Editing a minibinder against a bacterial NACHT domain protein

The target was a NACHT domain-containing protein from Saccharopolyspora shandongensis, possibly just one domain of it.

Target sequence: MLLASSRLATLTGVGGVGKTRLALRVAAHAQRSFPAGVFLAQLADLNDPGLVPQVVAIAAGLRDHSDDPVAALSGYLADKQALLVLDNCEHLCDACGFLISELLQTCPQVRVLTTSRQALRIAGEQVFVVPPLSTVDPDQPMTPDDLEQYEAAKLPLALRCVR

The site spanned a target helix carrying L22, R25, V26 and H29, strands that included L113 and Q126 to V129, and the loops around S6, V14, R121 and P131. The binder was a helical miniprotein of 91 residues.

Starting sequence: QNEFESFRKSFRKNFRKQFKKFAKKKGKDPSDEKIDKFMDVQLKLIDFLYNDDFEGFEKFDKSIDGEEFFKSLGITFDEFVEFLAELLAAA

All structures and effects here were computed, with predicted complexes judged at the interface, and none were measured. Each step edited the working design, the best so far, and was compared with it.

Step 1 combined N14S, Y50L, F80Y and A89G, for a large predicted loss. Binder L50 kept the backbone hydrogen bond to target R121 but lacked the tyrosine's packing, and Y80 gave up target L22. Binder Q18 also lost its hydrogen bonds to target S6 and Q126. No single edit could be blamed.

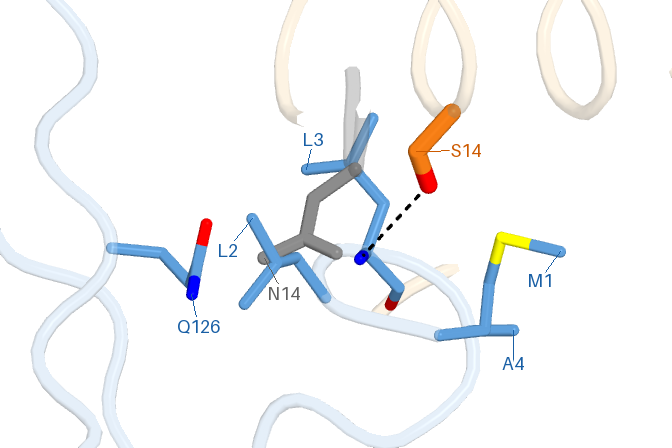
Binder edit N14S near target L2, L3 and A4, with the old side chain gray, the new one orange and target residues blue. In every panel, a dashed line is a polar contact in that particular model; the description keeps to bonds found in a majority of the models.

In step 2, D52F with L84F underperformed in silico. Binder position 52, in a loop, traded its salt bridge with target R121 for uncharged contact. In helix 5, F84 kept target V26 and F128 but exchanged L22 for L11. The binder also settled differently, perhaps to accommodate the added bulk.

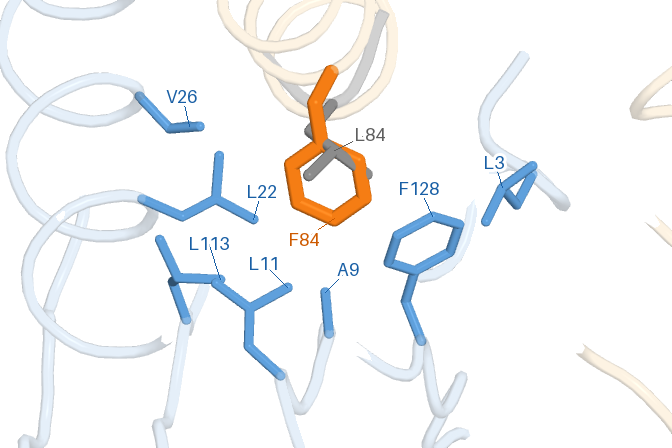
Binder edit L84F among target L11, L22, V26 and F128.

Step 3 brought F57M, E58M, F80M and V81F, and a large predicted loss. The original binder residues had covered target G13, V14 and V129 from helix 3, and L22, R25 and V26 from helix 5. The variant could not be placed reliably, leaving no new contacts to interpret.

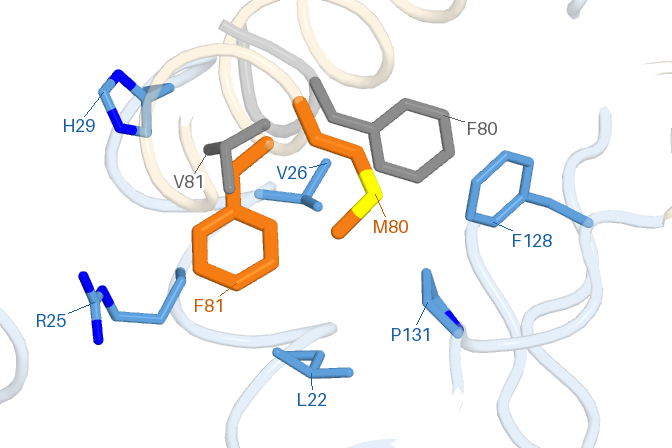
Binder edits V81F and F80M with target L22, R25 and V26.

Q18L, in step 4, underperformed in silico. The glutamine in binder helix 1 had hydrogen-bonded to target S6 and Q126, which a leucine side chain cannot do, and L18 leaned on target L3 instead. Binder F83 and L87 lost contacts too, so the cost may have been partly indirect.

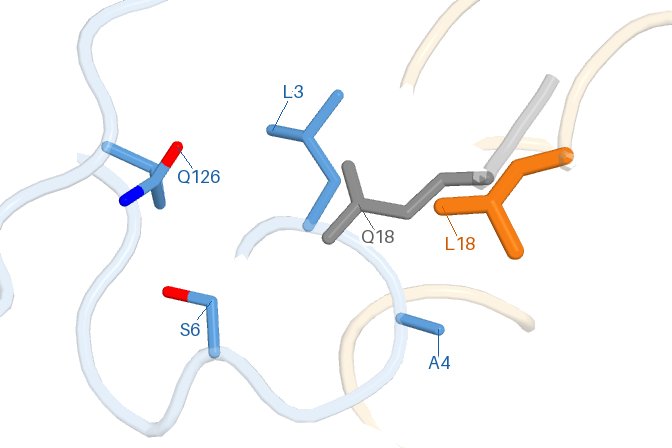
Binder edit Q18L near target L3, S6 and Q126.

Step 5, A91D, made no appreciable difference in silico. The binder's terminal residue only grazed target R111 in either form, and the new charge formed no salt bridge. Binder Q18 lost its bond to target S6, suggesting that this bond alone mattered little.

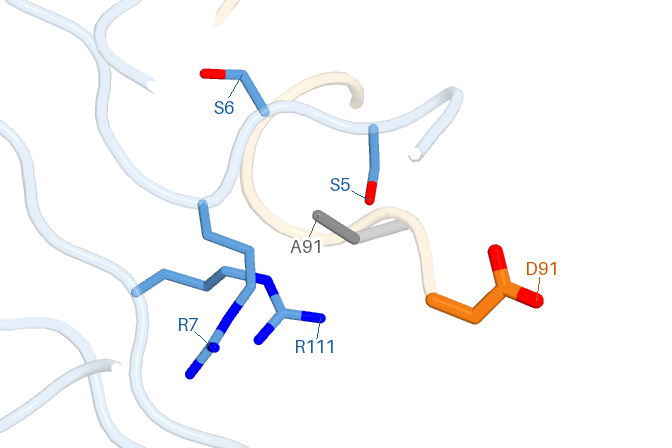
Binder edit A91D near target S6, R7 and R111.

Step 6 was D61H, which outperformed in silico. The aspartate in binder helix 3 had only brushed target V14 and P132. Histidine nestled against V14, V17, P131 and P132 and hydrogen-bonded to the backbone of target V130. A ring with polar nitrogens plausibly suited this nonpolar patch and its exposed backbone. D61H joined the working design.

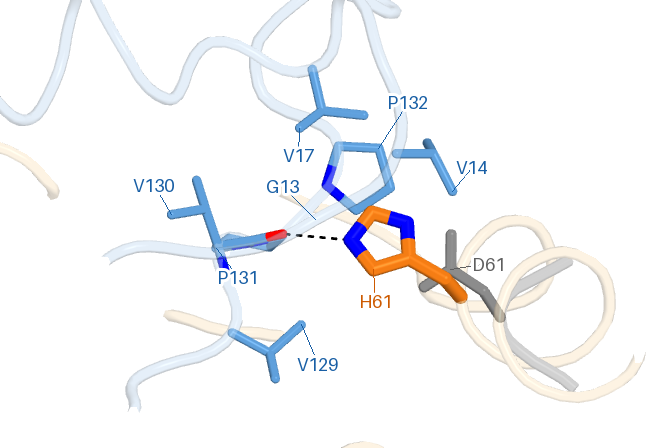
Binder edit D61H among target V14, V17, V130, P131 and P132.

L45G, I46K, Y50R and F70H together gave a predicted loss in step 7. Binder K46 added a hydrogen bond to the backbone of target V127, but G45 nearly let go of target V129, R50 held R121 only by a backbone bond, and H70 left P131 and L133. The lost packing may have outweighed the new bond.

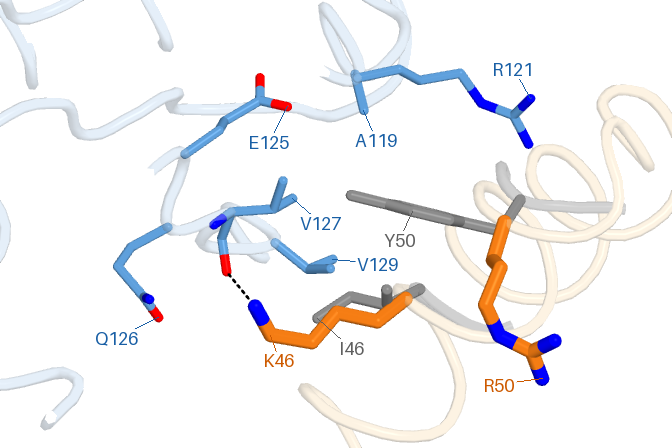
Binder edits I46K and Y50R near target R121 and V127.

Step 8 tried L88K and produced a large predicted loss. The leucine in binder helix 5 had rested on target L113, with its backbone bonded to R111. Lysine lost both, turning to target A9 and the backbone of S6. Its charge was probably a poor match for the hydrophobic strand surface.

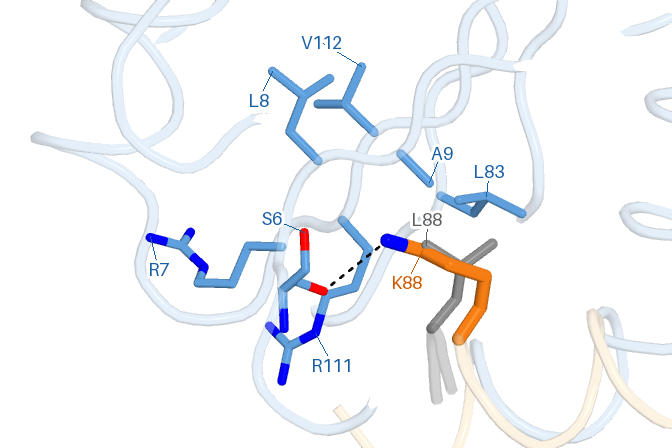
Binder edit L88K near target S6, A9 and R111.

Step 9, with F69N, E82K, A85P and A91W, underperformed by a wide margin in silico. Binder W91 gained contacts with target S6 and Q126, and K82 stayed against H29, but N69 abandoned P131 and P85 slid from H29 to V26. Proline lacks the backbone NH a helix needs, making it a suspect, though it was not tested alone.

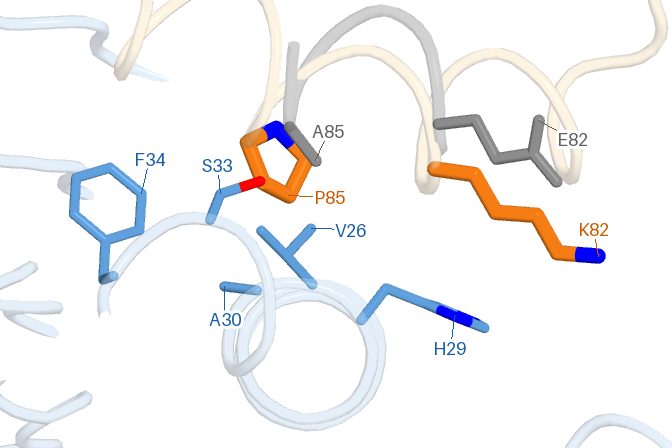
Binder edits A85P and E82K beside target V26, H29 and A30.

Q42W brought a large predicted loss in step 10. Like the glutamine in binder helix 2, tryptophan hydrogen-bonded to the backbone of target V129, and it also reached F128. However, binder F15 lost target F128 and binder I46 lost V127, so the big ring may have displaced its neighbors.

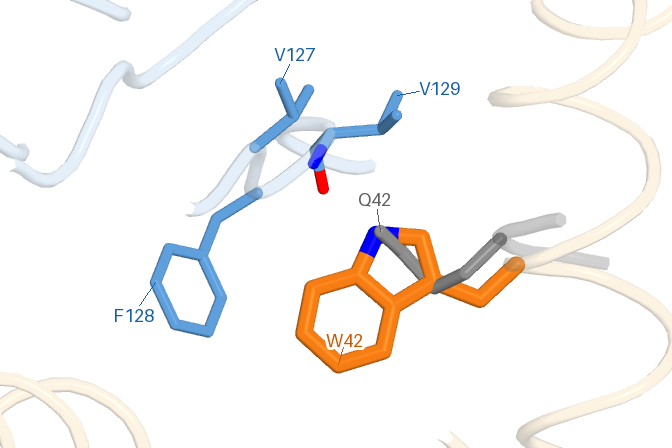
Binder edit Q42W beside target V127, F128 and V129.

Step 11 made L49W, which underperformed in silico. The leucine in binder helix 2 had touched target T12 and made a backbone bond to R121. Tryptophan lay against target Q118 and A119 instead, and binder Y50 also lost its backbone bond to R121. The extra bulk seemed to disturb the hold on this loop.

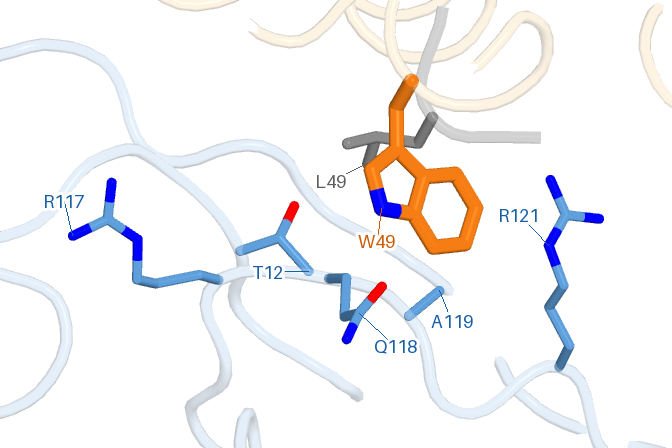
Binder edit L49W near target T12, Q118, A119 and R121.

For step 12, L45E, F54V, F77W and L88V added up to a predicted loss. Binder W77 extended its reach to target R25 and V136, while V88 exchanged L113 for V26, F34 and L83. Binder E45 put a charge against nonpolar target V129, and V54 lost a faint contact with Q118. Their separate effects remained unresolved.

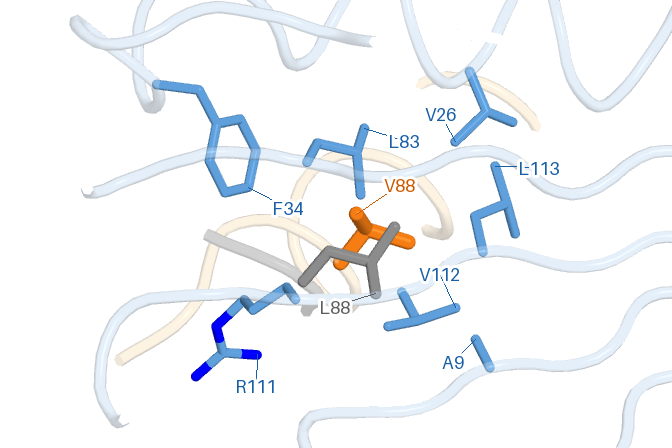
Binder edit L88V among target V26, F34, L83 and L113.

Step 13, E58W, underperformed in silico. Glutamate and tryptophan both lay against target V14 from binder helix 3, so the contacts did not explain the result.

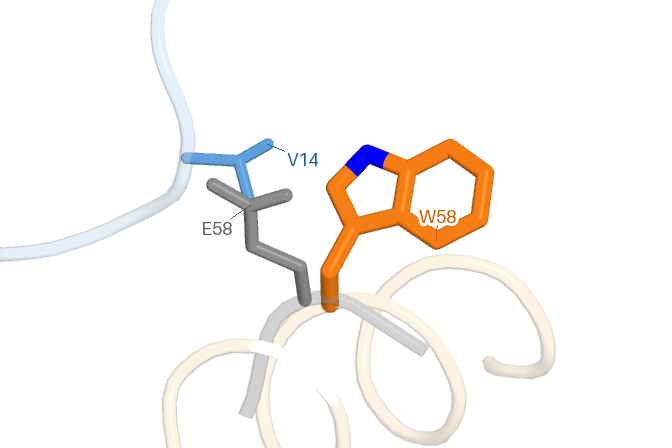
Binder edit E58W beside target V14.

L49F, E67D, F77K and L84S came together in step 14, with a large predicted loss. Binder F49 spread across target T12, R117 to A119 and V127, while D67 stayed clear of the target. In helix 5, K77 lost target L22, S84 lost V26, and binder D78 lost its salt bridge to R25. The binder moved, possibly because this hydrophobic face had turned polar.

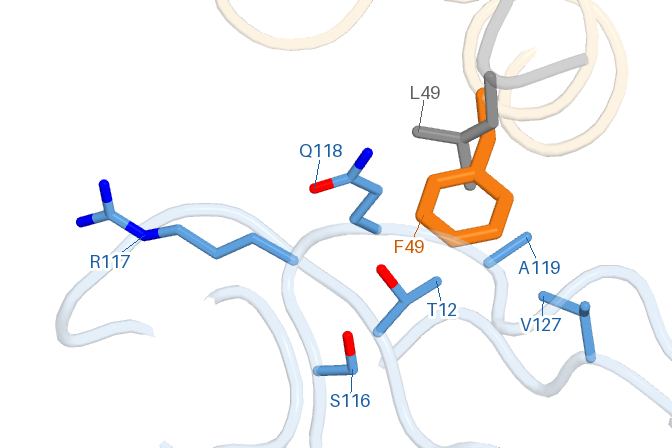
Binder edit L49F among target T12, R117, Q118, A119 and V127.

Step 15 introduced F15M, I46V, G66V and L84V and fell far behind in silico. Binder M15 and V46 retained target F128 and V127 respectively, and V66 pressed against P131 and P132. The shorter V84 kept target V26 but lost L22 and F128, one possible cause, though replacing a flexible loop glycine could also have hurt.

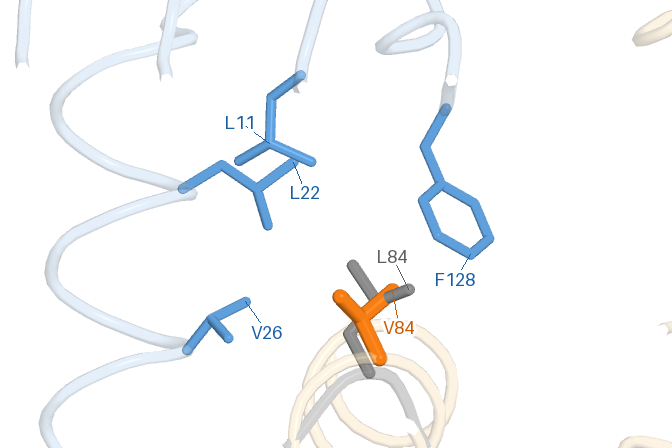
Binder edit L84V near target L22, V26 and F128.

Step 16 paired F7Y with L87F for a predicted gain. Binder F7 in helix 1 had made no lasting contact, whereas tyrosine lay against target V127 and hydrogen-bonded to its backbone. In helix 5, F87 kept target F128 and spread onto S5, S6, A9 and Q126. Binder N14 also gained hydrogen bonds to target S5 and Q126. Either edit could have driven the gain, and both were carried forward.

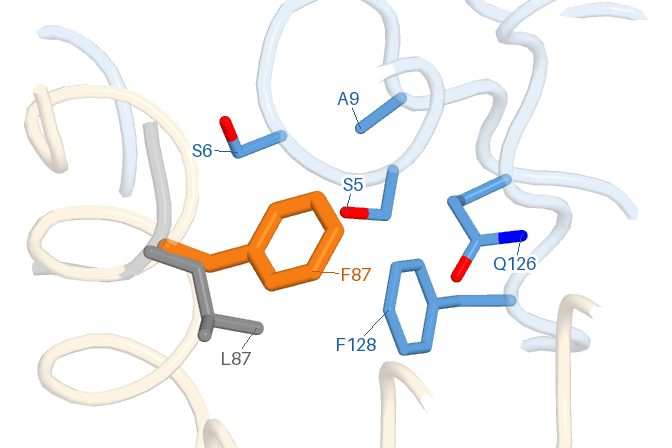
Binder edit L87F among target S5, S6, A9, Q126 and F128.

In step 17, Q18H, L45G, I46T and F70Y outperformed in silico. Binder H18 only skimmed target S6, G45 largely released V129, T46 kept V127, and Y70 kept P131 but not L133. These contacts hardly explained the gain, but helix 1 did engage further, with binder Y7 and S10 meeting target Q126 and F11 meeting F128. All four edits were kept, including L45G, which had also been in the losing set of step 7.

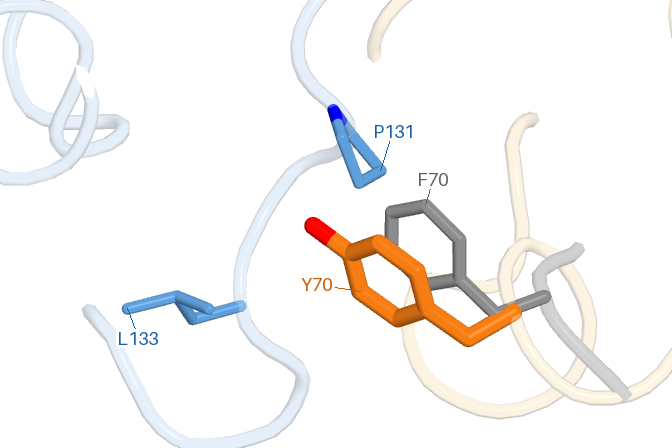
Binder edit F70Y near target P131 and L133.

The best design overall carried F7Y, Q18H, L45G, I46T, D61H, F70Y and L87F. It far outperformed the start in silico, and its interface was predicted with confidence.

Final sequence: QNEFESYRKSFRKNFRKHFKKFAKKKGKDPSDEKIDKFMDVQLKGTDFLYNDDFEGFEKFHKSIDGEEFYKSLGITFDEFVEFLAEFLAAA

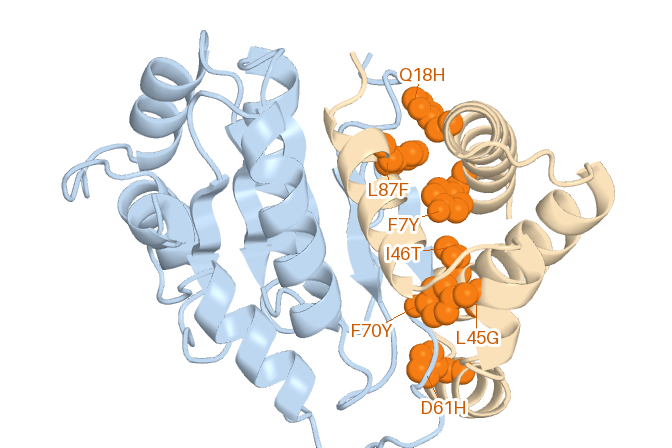
The final complex, with the target pale blue, the binder pale orange and side chains that differ from the start as orange spheres.

The predictions favored a hydrophobic face on binder helix 5, with F77, V81, L84 and L88 covering target L22, V26 and L113, and aromatic binder residues F11, F15, F83 and F87 around target F128. They also favored side chains that could both pack and hydrogen-bond to the backbone along target V127 to V130, namely binder Y7, Q42 and H61. Of all the gains, only D61H was isolated. At the edges, binder D52, E58 and D78 supplied acidic partners for target R121, R117 and R25, while binder F69 and Y70 covered target P131.

The clearest edits to avoid, according to the predictions, were lysine at binder position 88, leucine at 18, and tryptophan at 42, 49 or 58. Every replacement of binder L84 also lost, though always alongside other edits. Added bulk was favored where it extended the interface, and disfavored where it appeared to push existing contacts aside.